# Tuning a minibinder against a HAD family hydrolase

The target, a HAD family hydrolase from Chloroflexota: MENVENIIISYDIDGTVIAGDPPGIITMNMIKRSKELGYIIGSASDRTITDQTQIWERNNIEMDFIVLKHTLPELVNKLKPRQGFHIGDTNMDEYYAKQAGLTFIDIINGDFEAFWESILSKSF

The starting design, a 73-residue minibinder: QEIPPDEIESIKAHAKFALENPDFPGTPVPRDGRPSTYKNGDKEYLVRIEKRDGKYYLIIKDGDDEKTVELNQ

Predicted starting complex, target first:
């Protein structure tokens, strides 16, 4: 298995993950799979930390980080990942991802299927 | 019930962004001070930026409850 340690995947919730409002296309099984593959996974959302935590606990997902979206630069500064991605659906996701030095994955207008295949194959 | 502190921090970040980026369209808290509905999960707030005596404030309404936050600009 290729080593993806110290690579982060940050998930927005609303408009991105199926549990969001509005719901997005990322399922809980996809998130679990990314953790099983060895990525550092977490959420970065405008929702309160309590709300985000409850979503993950209800779905038996152990997130490595749960943060407010605008604090993504601070998270990256703390974790110092080799590489990272933020998946979201709005211009605010793009803004904070870029400010943090993360690759922004646009779930609405980007080629998400190609990105996800690269995550599953560890080929990015 | 009090507005959660990290809810306030998210709305505040949007308000600061709007003030710092006057040409950015569609910010969640409008720069021009008109009220907007801010939805976050099952909560809705009425939010606006207000200028008072040369300073900017974020006003967050949750029904009859109102929170005023000074924006450092």

The site ran from target D46, R47, T48 and I49, past L68 and H70, to a helical patch bearing N91, M92 and Y95. The binder's first helix lay across it, making contact through D6, E7, S10, A13, H14 and F17, with support from loop residues P4, F24 and P28 and from N40 on the first strand. All structures and outcomes here were computed, and none was tested experimentally.

Step 1. E9M+F17L, both in the first helix, was predicted to destabilize the complex severely relative to the starting design. Binder E9 had only grazed target L68 and H70, while F17 had rested against target M92 and Y95. The variant could not be placed reliably. Losing an aromatic ring beside methionine and tyrosine is a plausible cause, but the substitutions were not separated. The starting design remained the current lead.

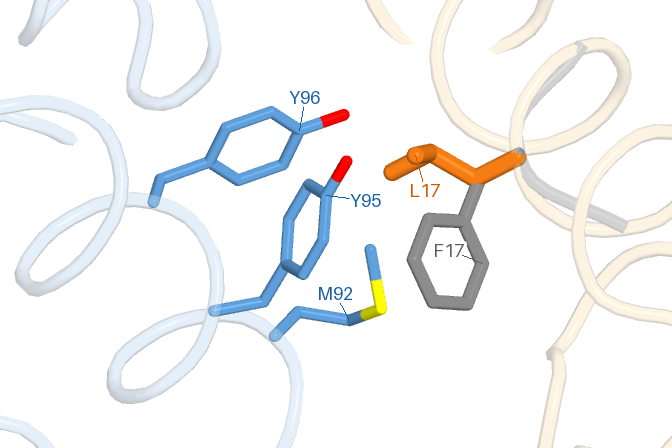
F17L overlaid on the earlier pose near target M92, Y95 and Y96, with the old side chain gray, the new one orange and target residues blue. Throughout, dashed lines are the polar contacts of just the one model drawn; the description keeps to bonds found in a majority of the models.

Step 2. F24E, in a binder loop, gave a predicted gain and became the current lead. Phenylalanine had leaned on target N91, whereas glutamate hydrogen-bonded to it, probably a better match for a polar amide. Elsewhere, binder F17 gained contact with target N91, and binder E20 formed a hydrogen bond to target Y95.

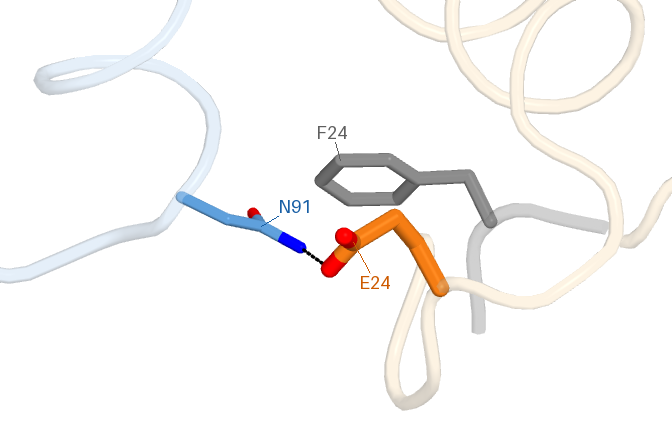
F24E beside target N91.

Step 3. E7D+T27V was predicted to boost binding, and both substitutions were carried forward. In the first helix, E7 had sat against target T48, while the shorter aspartate only brushed target D46 and T48. Loop position 27 made no lasting target contact as threonine or valine. The contacts do not explain the gain, and neither substitution can be credited alone.

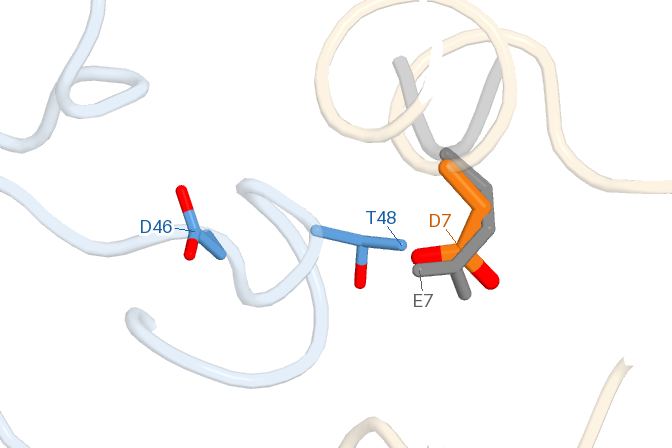
E7D near target D46 and T48.

Step 4. K16R left predicted binding about the same and was not kept. Neither lysine nor arginine at this helix position engaged the target steadily, and the swap preserved the positive charge, which may be why it mattered little.

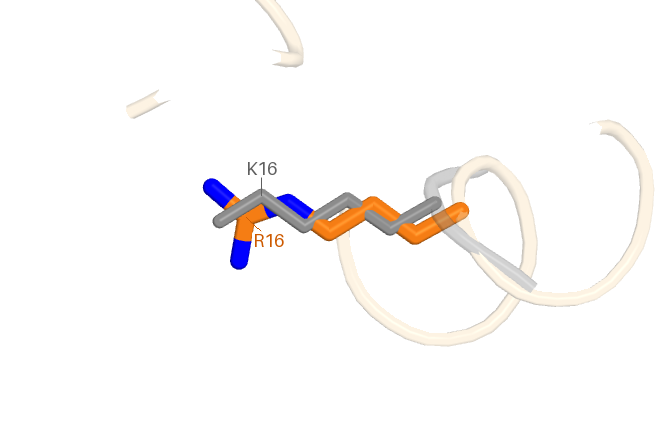
K16R, with no target residue near enough to be drawn.

Step 5. G26N was predicted to stabilize the complex and joined the current lead. The loop glycine had made no persistent target contact, but N26 hydrogen-bonded to target N91 through its own backbone. Glycine has the same backbone groups, so the less flexible asparagine may have helped by favoring a loop shape that presented them to the target.

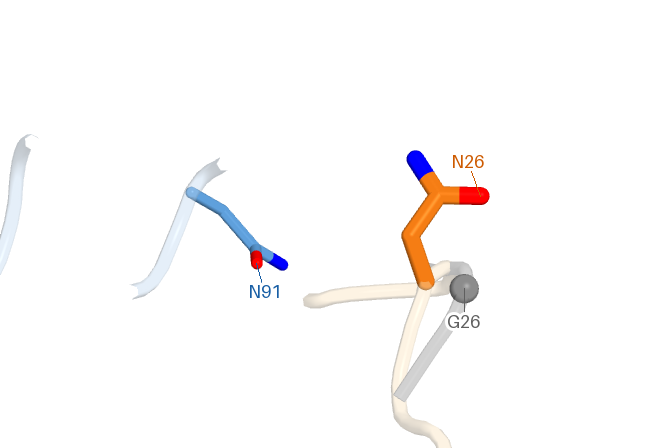
G26N next to target N91.

Step 6. E24F, restoring the original loop residue, brought a large predicted loss, so E24 stayed. Glutamate had both hydrogen-bonded to target N91 and nestled against it. Phenylalanine still touched that residue but could not supply the bond. Binder F17 also lost contact with target N91, and the backbone bond from binder N26 disappeared. Together with step 2, this suggests that E24 helped organize its neighbors around the target asparagine.

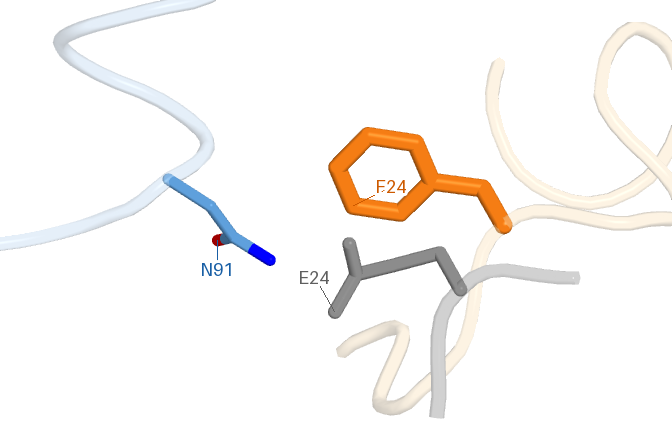
E24F beside target N91.

Step 7. D6L, early in the first helix, was predicted to diminish binding sharply and was dropped. Aspartate had fitted against target T48 and L68 while hydrogen-bonding to the backbone of target I49. With leucine, no dependable binding arrangement emerged. Leucine is roughly similar in shape but lacks side-chain oxygens, which points to the hydrogen bond as the likely missing piece.

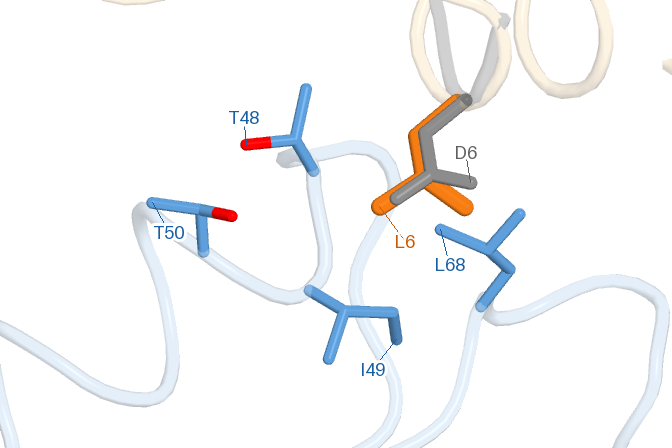
D6L superimposed on the earlier pose, with target T48, I49, T50 and L68.

Step 8. N40F, on the first strand, produced a large predicted loss and was set aside. Asparagine had hydrogen-bonded to the backbone of target D46 and lain against target R47. The variant's position on the target was uncertain. A phenyl ring cannot replace that bond and may also have been too bulky beside this target loop.

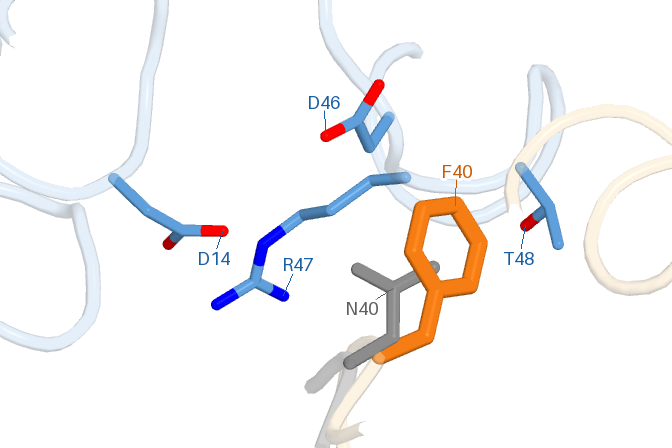
N40F overlaid on the earlier pose, with target D14, D46, R47 and T48.

Step 9. S10Y was predicted to destabilize the complex greatly, leaving the current lead unchanged. The small helix serine had tucked against target D46 and hydrogen-bonded to its backbone. The tyrosine variant had no trustworthy placement. Tyrosine also carries a hydroxyl, but at the far end of a large ring, probably too far out to serve at such close quarters.

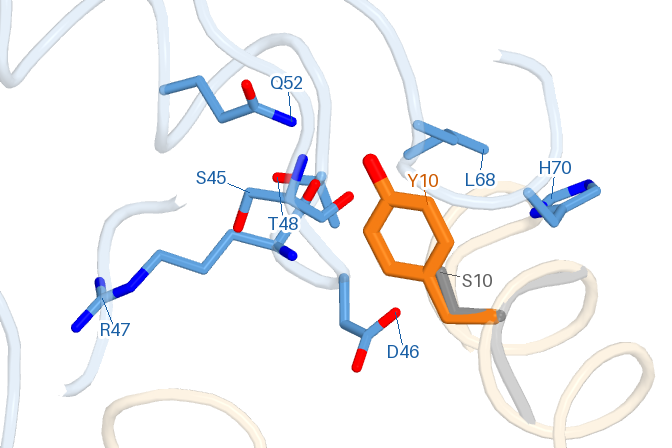
S10Y set onto the earlier pose among target S45, D46, R47, T48, Q52, L68 and H70.

Step 10. E9N+E20V, both in the first helix, led to a steep predicted loss and was discarded. Binder E9 had only skimmed target L68 and H70, whereas E20 had hydrogen-bonded to target Y95. No reliable contacts could be read from the variant. Valine's side chain cannot make that bond, making it a reasonable suspect, though E9N may have contributed.

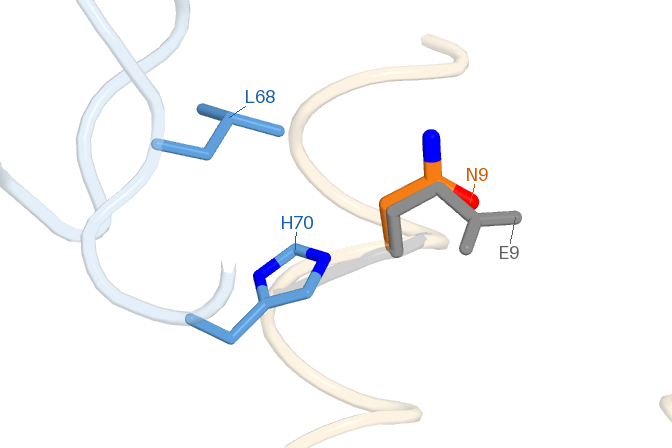
E9N overlaid on the earlier pose near target L68 and H70.

Step 11. F17V+N21I was predicted to diminish binding severely and was not adopted. Binder F17 had spanned target N91, M92 and Y95, and N21, in the following loop, had lightly touched target Y95. How the variant would sit was unresolved. Valine has less reach than phenylalanine and suits helices less well, but either substitution could have caused the loss.

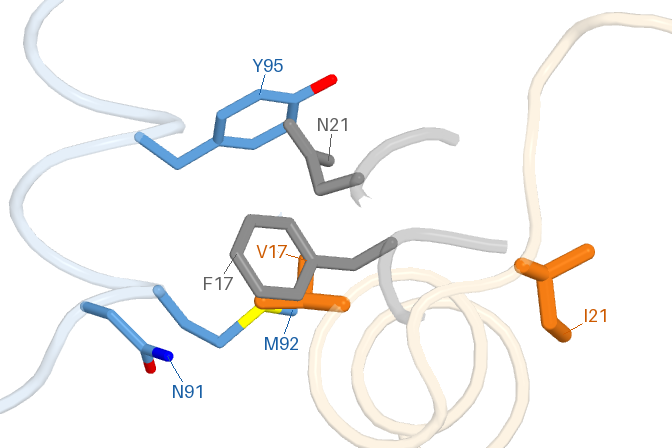
F17V+N21I superimposed on the earlier pose, with target N91, M92 and Y95.

Step 12. A13F+Y38H gave a large predicted loss, and neither substitution was retained. A13, in the binder helix, had sat against target H70, while Y38, on the first strand, had only glancing contact with target D46. The variant found no convincing fit. A ring in place of alanine's methyl group may have crowded the interface, though the effect of Y38H is unknown.

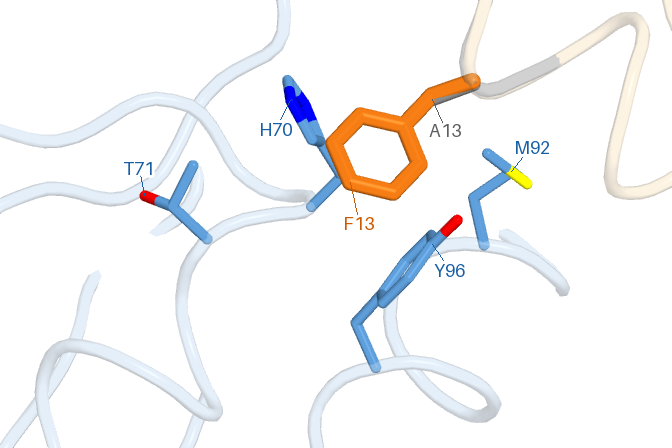
A13F set onto the earlier pose near target H70, T71, M92 and Y96.

Step 13. N21L was predicted to destabilize the complex strongly and was dropped. Asparagine's faint contact with target Y95 does not explain so large an effect, and the variant could not be positioned with confidence. Asparagine may have supported the loop's shape at the end of the helix. This result is also a reason not to blame F17V alone for step 11.

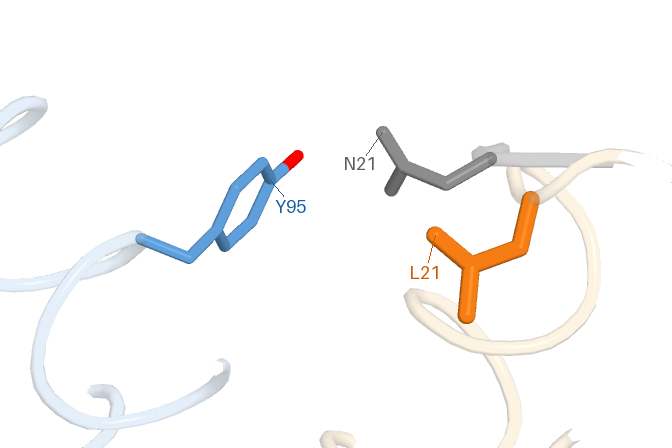
N21L overlaid on the earlier pose beside target Y95.

Step 14. S10H brought a heavy predicted loss, so serine stayed. Its close contact with target D46 and its bond to that residue's backbone gave way to an uncertain arrangement. Histidine, like tyrosine in step 9, can form hydrogen bonds, so size seems the likelier problem in both cases.

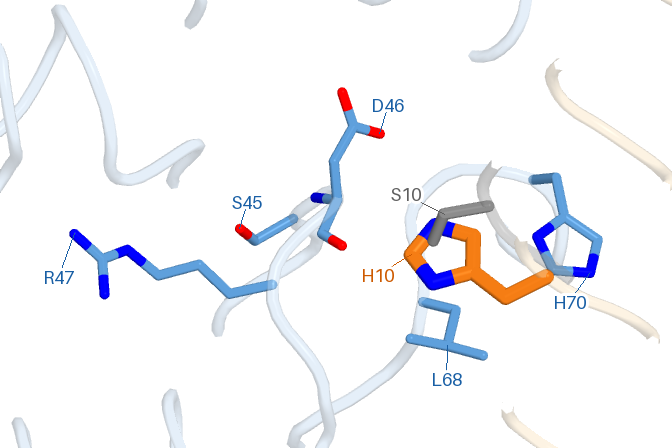
S10H with target S45, D46, R47, L68 and H70.

Step 15. A13I was predicted to diminish binding greatly and was not kept. Alanine had rested on target H70, while the isoleucine variant lacked a reliable placement. This time position 13 changed alone, which strengthens the inference that the helix passed too close to the target here to accept a bulky side chain.

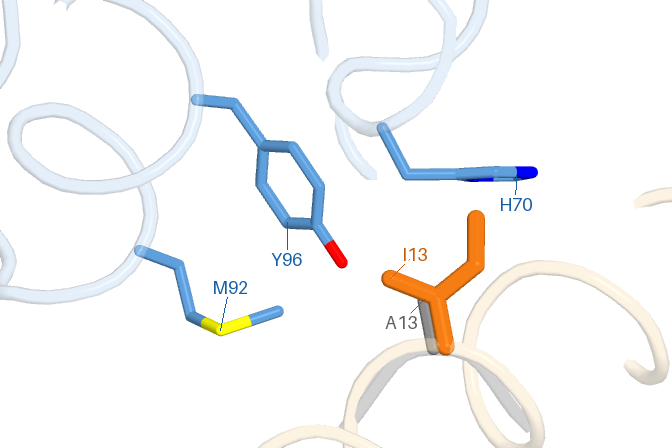
A13I superimposed on the earlier pose near target H70, M92 and Y96.

Step 16. E9S made no appreciable difference to predicted binding, and the current lead stood. Glutamate had just brushed target L68 and H70, whereas serine hydrogen-bonded to H70. A new hydrogen bond need not bring a net gain, perhaps because it replaces bonds to water. Glutamate was evidently dispensable, hinting that the partner substitutions drove the losses in steps 1 and 10, although methionine and asparagine were never tried alone here.

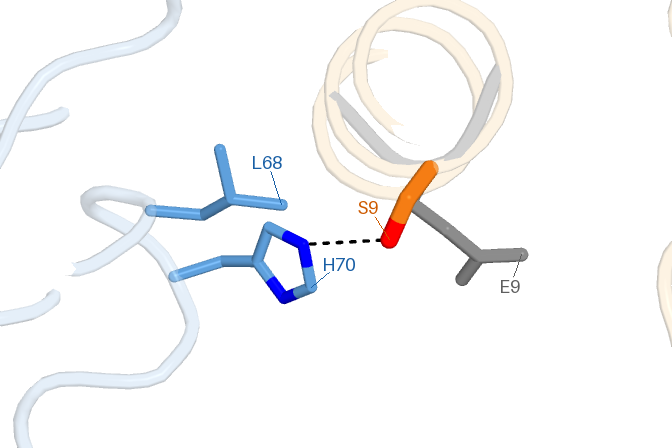
E9S near target L68 and H70.

The best design overall was the one from step 5. It carried E7D+F24E+G26N+T27V, with a large predicted gain over the start and a confidently modelled interface.

Its sequence: QEIPPDDIESIKAHAKFALENPDEPNVPVPRDGRPSTYKNGDKEYLVRIEKRDGKYYLIIKDGDDEKTVELNQ

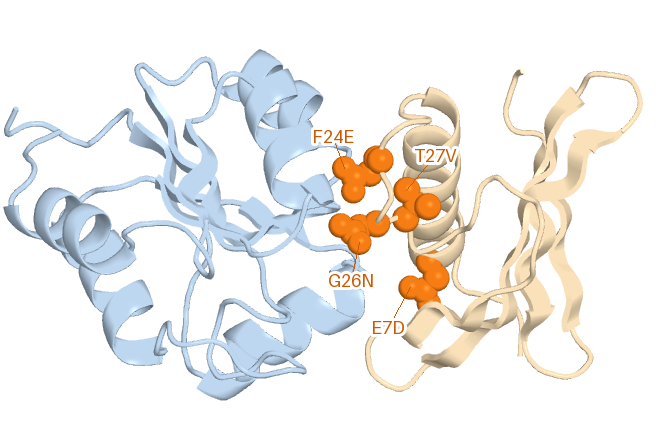
The whole final complex, with the target pale blue, the binder pale orange and side chains that differ from the start shown as orange spheres.

Against this target, the predictions favor compact polar side chains that reach exposed backbone: binder D6 for target I49, and binder S10 and N40 for target D46. They favor small residues where the helix lies close, with serine at 10 and alanine at 13 facing target H70. Binder H14, which hydrogen-bonded to target D46 and touched M92, also carried the interface but was never varied.

At the target's helical patch, the predictions favor binder E24 and N26, bonding to target N91 through side chain and backbone respectively. They are also consistent with keeping the aromatic F17 over target M92 and Y95, and E20 as a polar partner for Y95, though each was changed only alongside another residue. D7 and V27 are supported only as a pair. The predictions argue against bulk at binder positions 10 and 13, and against hydrophobic replacements for the polar residues at 6, 21, 24 and 40.